Designing a nanobody against a SpoVG family protein

The target is a bacterial SpoVG family protein, or possibly one domain of it. The site spans several strands, their neighbouring loops and part of a helix.

Target sequence: MTVKVTPNDKNNPPGKLADAELHFADGPLEGLKLIGFGIWERRTGSGRNVTFPARQYSVNGERRSFALLRPIVDAQAQDRIRDLILEAYADYERQVEARP

Starting nanobody: QLQLVETGGGLVKPGGSLRLSCVVSGFTYDDYYMAWVRQAPGKELEWVSDISADGSYIYYADSVKGRFTISTDNAKNTLYLQMSSLKPEDTAVYYCARYVLSGYTADFYWGQGTQVTVSS

Backbone model:
């Protein structure tokens, strides 16, 4: 599984650094990709945040988002995907920084 | 239910000014961003400006810096965009938007839009 990063050069929205996709190279998901991840600069505090592909739903007339990639048992499972995506973005940044 | 209603659009000559308003009703969140987003005919959405709930963070697109000012009046639950030195390329539908980044999701709420036309 690899991560494809597409930088948000249009500032749409401004706090979004990039879009990300998960590309699957083996197993039952081979040849497929999961789209719709976002990489965000935190506006308060430090570090970066990752958003997952999500479905919208309504609760008492209020719109909410529900991430489509969810833990079965391990509550930290999403954190592993976040960290994988953030490392791929860090690699992207190093490649851009190394360009003449 | 959260609702956003834009007003203040219209026809104005180049060099003119307009003030857009967005009245917000429904849920009140403590940690959110408000934004103005525009779409010119045949173009993609462009984030013009956004502002954090407490006003501590403000963004402007390069295309509007020095000409547009975003502000809020929390007593009236209203977001403003003061536009000055308007150019024909500012012609677009202007949307008020609100967004919240929470956990692993982003929630976006949109108004219906108001038309701004800059023409001689």
């Amino acid at each position: 599984m690899t991560v494809k990063v597409t930088p948000n050069d249009k500032n749409n929205p401004p706090g979004k650094l990039a879009d990300a996709e998960l590309h699957f190279a083996d197993g039952p998901l081979e040849g497929l990709k999961l789209i719709g991840f976002g990489i965000w600069e935190r506006r308060t505090g430090s570090g970066r945040n990752v958003t997952f592909p999500a479905r919208q739903y309504s609760v008492n007339g209020e719109r909410r988002s529900f991430a489509l990639l969810r833990p079965i048992v391990d509550a930290q499972a999403q954190d592993r995907i976040r960290d994988l995506i953030l490392e791929a973005y860090a690699d992207y940044e190093r490649q851009v920084e190394a360009r003449p | 239910q959260l609702q956003l209603v834009e007003t203040g659009g219209g026809l104005v000559k180049p060099g003119g000014s307009l003030r857009l308003s967005c009245v917000v009703s429904g849920f009140t969140y403590d940690d959110y961003y408000m934004a103005w987003v525009r779409q010119a005919p045949g173009k993609e959405l462009e984030w013009v400006s956004d502002i954090s709930a407490d006003g501590s963070y403000i963004y402007y697109a390069d295309s509007v810096k020095g000409r547009f000012t975003i502000s809020t009046d929390n007593a009236k639950n209203t977001l403003y965009l003061q536009m000055s030195s308007l150019k024909p390329e500012d012609t677009a539908v202007y949307y008020c938007a609100r967004y919240v980044l929470s956990g692993y999701t982003a929630d976006f709420y949109w108004g219906q839009g108001t038309q701004v036309t800059v023409s001689s």

Numbering runs sequentially along each chain, without an antibody scheme. At the start, the binder's CDR3 loop lies against target strand residues W40, F52, S65 and A67 and reaches Q78, D79 and R82 on the helix. CDR1 and CDR2 meet target R43, while binder framework residue W47 rests on the target loop carrying P13 and P14. Every structure and outcome here comes from computation, and none from measurement.

1. Is the combination of M34N, A53G and Y99L bad news for binding? No, the prediction is neutral, and the starting design remains the current lead. Binder position 34 makes no lasting contact either way, G53 only grazes target R43, and L99 trades the tyrosine's brush with R43 for packing on target W40. Binder Y59 meanwhile leaves target P14, so small gains and losses may cancel.

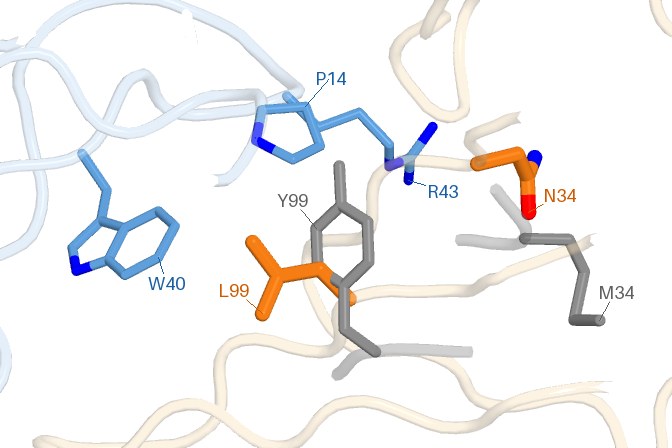
Y99L and M34N with target P14, W40 and R43; in close-ups, old side chains are gray, new ones orange and target residues blue. Dashes in these pictures mark polar contacts in a single prediction; the text follows the consensus of the predictions, so the two can differ.

2. What does T105I do to affinity for the target? It raises predicted affinity, and this candidate becomes the current lead. In CDR3, threonine lies against target S65 and A67, whereas isoleucine lies against F66 and A67, a nonpolar patch that plausibly suits it. Nearby, binder A106 gains packing on target T51 and binder F108 a backbone hydrogen bond to target R63, though binder D107 loses its bond to the backbone of target S65.

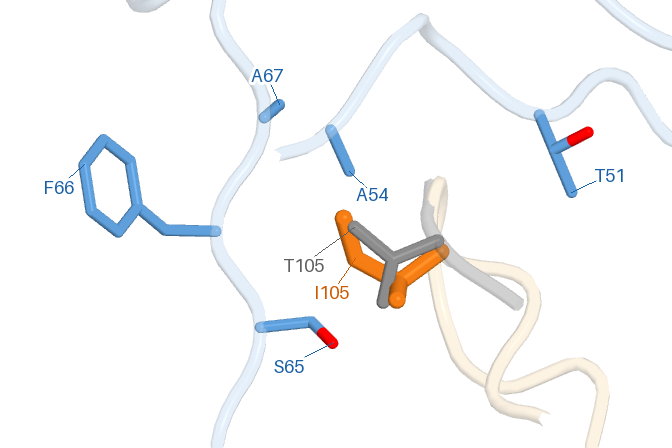
T105I with target T51, A54, S65, F66 and A67.

3. Is the candidate with M34D and A53F predicted to strengthen or weaken binding? It is predicted to strengthen it, so both substitutions join T105I in the current lead. Binder position 34, in CDR1, still makes no lasting contact, and position 53, in CDR2, merely grazes target T44 instead of R43. The contacts do not explain the gain, and neither substitution can claim it alone.

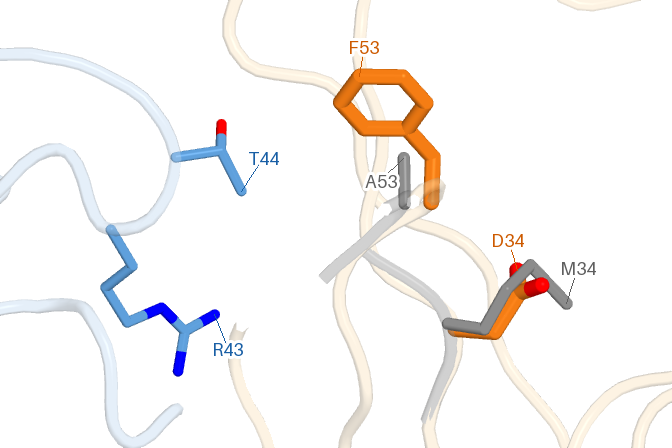
A53F and M34D with target R43 and T44.

4. Do Y57E, Y99R and G103A spell trouble for binding? Yes, predicted binding suffers, and they are dropped. Binder E57 gives up the tyrosine's hold on target R43 for a salt bridge with R42 and contact with T44. Binder R99 puts a positive charge near target R43, where tyrosine offers a hydrogen bond, and binder A103 loses glycine's backbone bond to target N49. Repulsion and lost bonds may outweigh the new contacts.

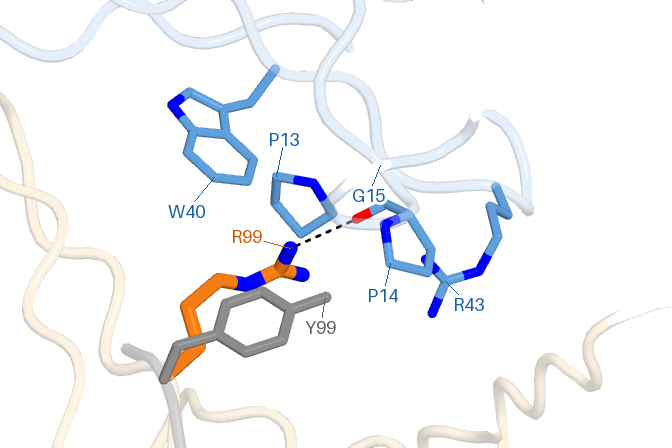
Y99R with target P13, P14, W40 and R43.

5. What does G103S alone do to affinity? It lowers modelled affinity, so glycine stays. The backbone hydrogen bond to target N49 passes from binder position 103 to its neighbour S102, and the new serine finds no stable partner. Glycine allows backbone shapes that other residues resist, and this stretch of CDR3 may need one.

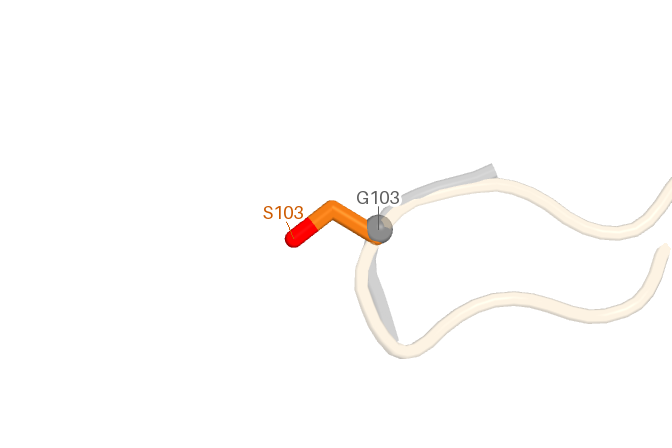
G103S, with no target residue close enough to be drawn.

6. Should we expect Y57L with Y104W to strengthen or weaken binding? Neither: predicted binding stays about the same, and the current lead stands. Binder W104 keeps the tyrosine's backbone pairing with target F52 and its packing against F52 and the helix, but hydrogen bonds to Q78 instead of D79 and R82. Binder L57 shifts from target R43 to T44. Another large aromatic ring seems acceptable at 104, at least in this pairing.

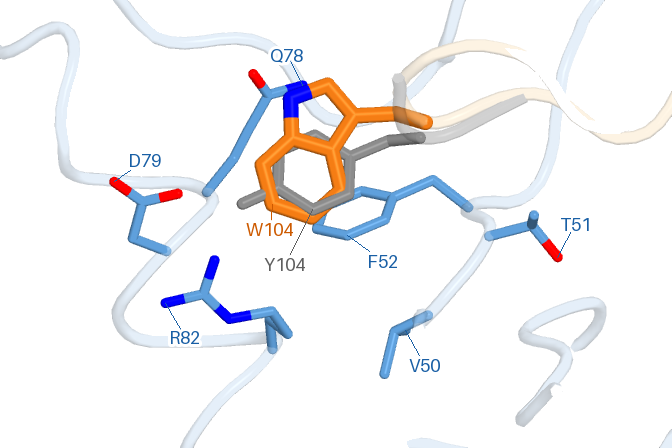
Y104W with target F52, Q78, D79 and R82.

7. Are Y59F, Y99F and Y104R bad news for binding? Yes, predicted binding suffers badly, and none is kept. Binder F59 still rests on target P14, while F99 keeps target W40 but loses P13 and the hydrogen bond to R43. Binder R104 forms a salt bridge with target D79, yet gives up packing on the helix and sits near positively charged R82. A charge has to suit its whole neighbourhood, which may be part of the trouble here.

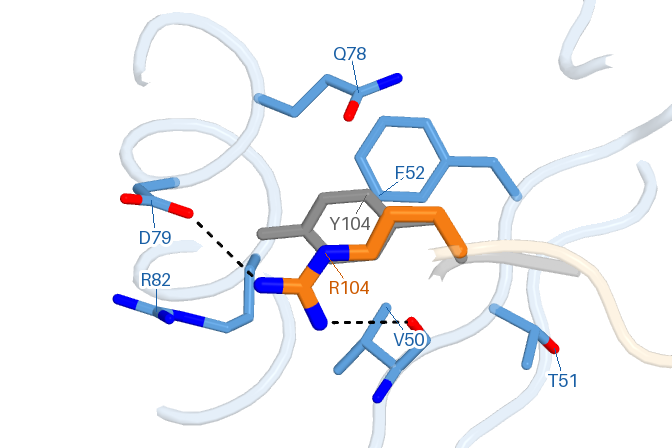
Y104R with target F52, Q78, D79 and R82.

8. What happens to affinity with D31T, G103I and Y104G? Predicted affinity falls steeply, and the candidate is set aside. No reliable bound arrangement emerges, so we can reason only from the old contacts. Binder D31 just brushes target T44, but G103 bonds to target N49 and Y104 spans target F52 and the helix. Losing both glycine's flexibility and the aromatic ring is a plausible cause.

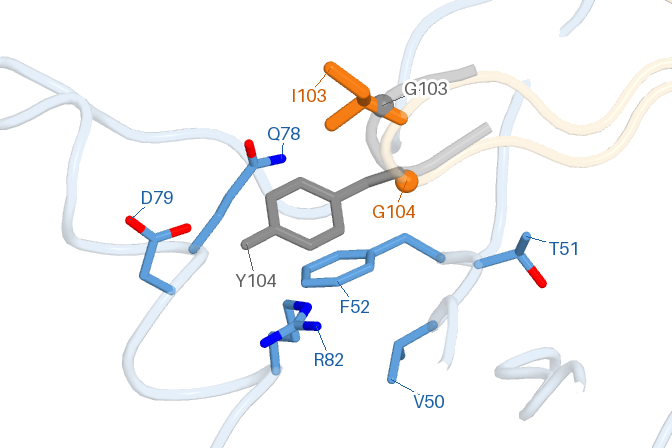
Y104G and G103I with target F52, Q78, D79 and R82.

9. Is G103S with F108V predicted to strengthen or weaken binding? It is predicted to weaken it greatly, and the current lead holds. Binder S103 again loses target N49. Binder V108 keeps the backbone bond to target R63 but lacks phenylalanine's packing on P13 and W40, and binder Y99 loses its bond to target R43. Since G103S alone costs less, the smaller side chain at 108 probably adds to the damage.

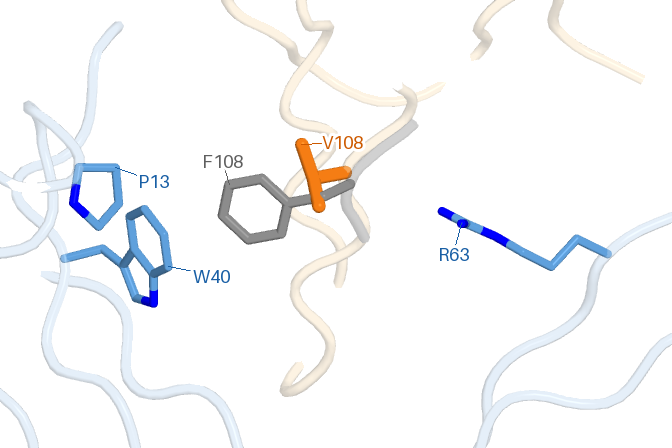
F108V with target P13, W40 and R63.

10. Do S56Q, Y104W and A106S hurt binding? Yes, severely in the prediction, and they are discarded. The complex is too uncertain to read new contacts from. In the current lead, binder S56 skims target T44 and A106 nestles against target W40 and T51. Because Y104W is tolerated in candidate 6, suspicion falls on a polar hydroxyl in alanine's place, though S56Q or the combination could be responsible.

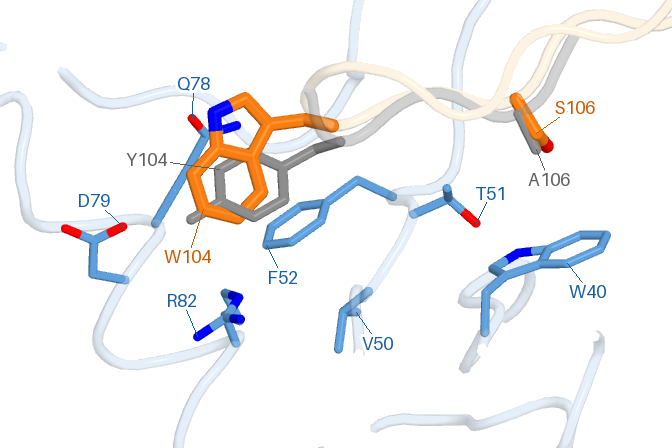
Y104W and A106S with target W40, T51, F52, D79 and R82.

11. What do D34N, F53G and Y99L do to affinity? They lower computed affinity and are not kept. Binder L99 retains target W40 but loses tyrosine's contacts with P13 and R43, while N34 and G53 contribute little direct contact. These same residues are neutral in candidate 1, but now they displace a beneficial pair and a better-engaged Y99. An outcome depends on what is being replaced.

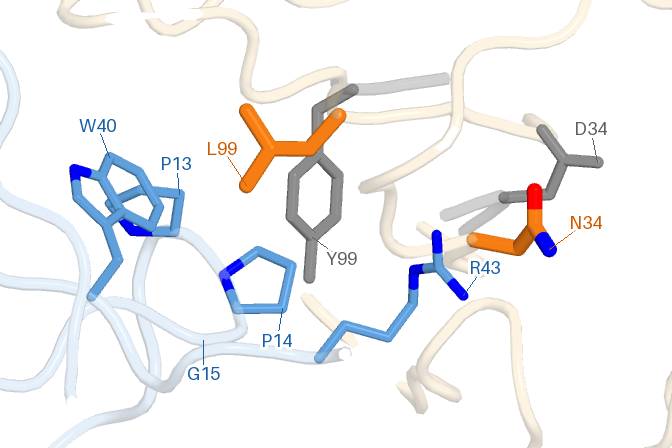
Y99L and D34N with target P13, P14, W40 and R43.

12. Should Y57L, I105N and F108Y strengthen or weaken binding? They are predicted to weaken it sharply, leaving the current lead in place. Polar binder N105 only skims the strand where isoleucine packs against target F66 and A67. Binder Y108, although aromatic, loses target P13 and W40, and L57 touches target R43 without hydrogen bonding to it. With Y57L tolerated in candidate 6, lost CDR3 packing is the likelier cause.

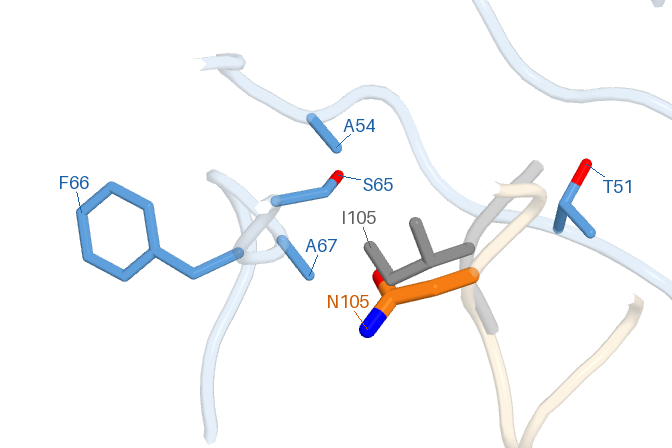
I105N with target T51, A54, S65, F66 and A67.

13. Is F53S with Y57S bad news for binding? No, the modelled effect is neutral, and the current lead is retained. Binder S53 makes no lasting contact, and S57 only grazes target R43 and T44, giving up tyrosine's packing and hydrogen bond with R43. Neither CDR2 ring appears essential, which cautions against crediting F53 for the gain in candidate 3.

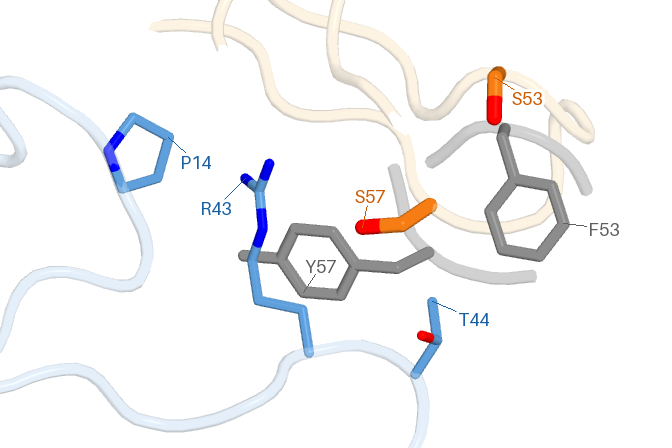
Y57S and F53S with target P14, R43 and T44.

14. What does S56T do to affinity? It leaves predicted affinity about unchanged, so serine stays. Binder S56 brushes target T44, and threonine makes no persistent contact. At this edge of CDR2, an extra methyl group seems to have little to gain or disturb.

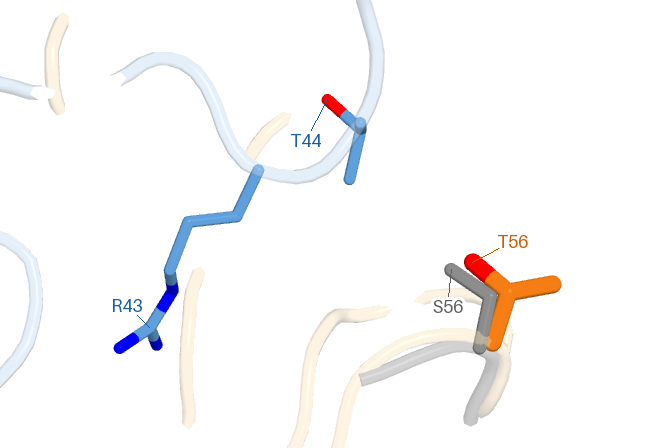
S56T with target R43 and T44.

15. Are D50L, S102R and D107E expected to strengthen or weaken binding? They are expected to strengthen it, and all three enter the current lead. Binder L50 keeps target P14 but loses a salt bridge to R43. Binder E107 packs against target S65, giving up a hydrogen bond there and a salt bridge to R63, while binder R102 has no stable partner. Elsewhere, binder D31 gains hydrogen bonds to the backbone of target R43 and T44. Those bonds, or leucine's nonpolar fit with proline, may help, but the credit cannot be divided.

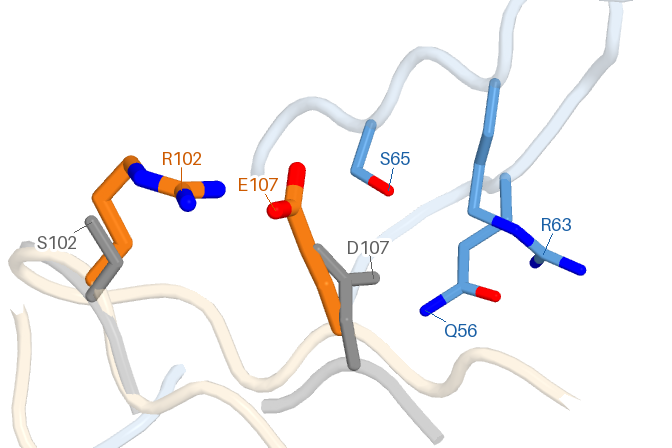
D107E and S102R with target Q56, R63 and S65.

16. Do Y104F, I105R and F108R spell trouble for binding? Yes, predicted binding drops a long way, and none is carried forward. Binder F104 keeps its packing but, lacking a hydroxyl, loses the hydrogen bonds to target D79 and R82. Binder R105 still lies on target S65 and F66, whereas R108 loses the backbone bond to target R63. Lost bonds and added positive charge near R63 may both contribute.

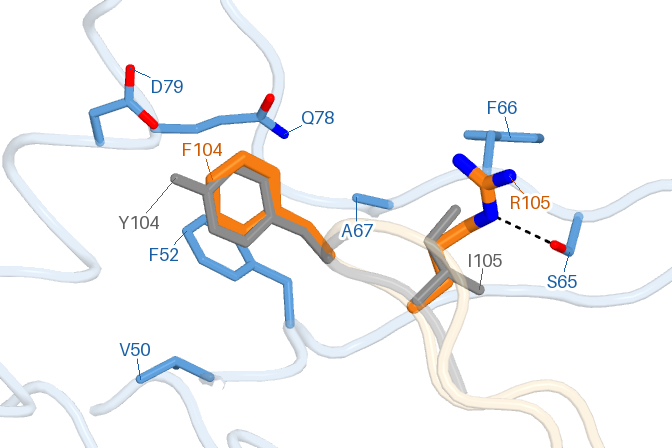
Y104F and I105R with target F52, S65, F66, Q78 and D79.

17. What does L101I do to affinity? Computed affinity stays about level, and leucine remains. Binder I101 keeps leucine's contact with target W40 and adds N49 and T51, but binder A106 loses a backbone hydrogen bond to target Q56. The wider packing may simply offset that loss.

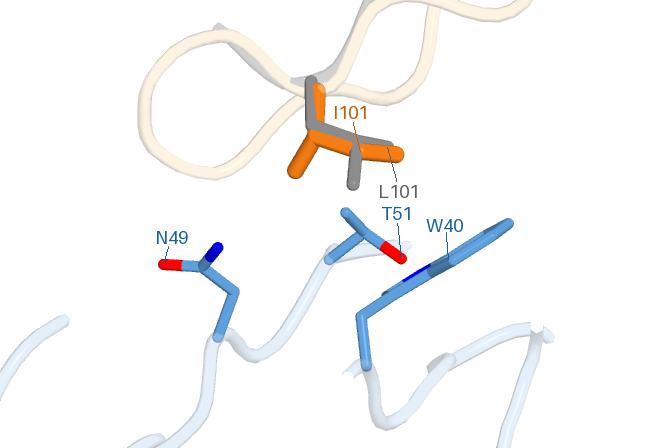
L101I with target W40, N49 and T51.

The best design overall is candidate 15, carrying M34D, D50L, A53F, S102R, T105I and D107E. It is predicted to bind far better than the start, with a confidently modelled interface.

Final nanobody: QLQLVETGGGLVKPGGSLRLSCVVSGFTYDDYYDAWVRQAPGKELEWVSLISFDGSYIYYADSVKGRFTISTDNAKNTLYLQMSSLKPEDTAVYYCARYVLRGYIAEFYWGQGTQVTVSS

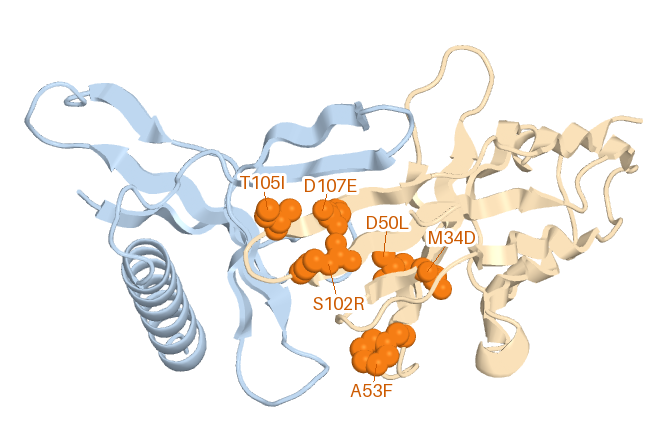
The whole final complex, with the target pale blue, the binder pale orange and side chains that differ from the start as orange spheres.

So what does this target want from a binder? The predictions favor a CDR3 that lies closely along the strands and reaches the helix. At binder position 104, they favor an aromatic side chain that can also hydrogen bond, set against target F52, Q78, D79 and R82. They favor glycine at 103 and nonpolar isoleucine at 105, beside target F66, both supported by single substitutions. Leucine or isoleucine at 101 serves against target W40. With less certainty, since the evidence comes from combinations, they favor tyrosine at 99, small alanine at 106 and phenylalanine at 108.

Outside CDR3, binder W47, L50, Y57 and Y59 cover the target loop around P14, while binder D31, Y33 and F53 meet target R43, though positions 53, 56 and 57 appear tolerant. The predictions argue against adding a side chain at 103, stripping the ring from 104, making the packed CDR3 positions more polar, or placing positive charge beside target R43, R63 or R82.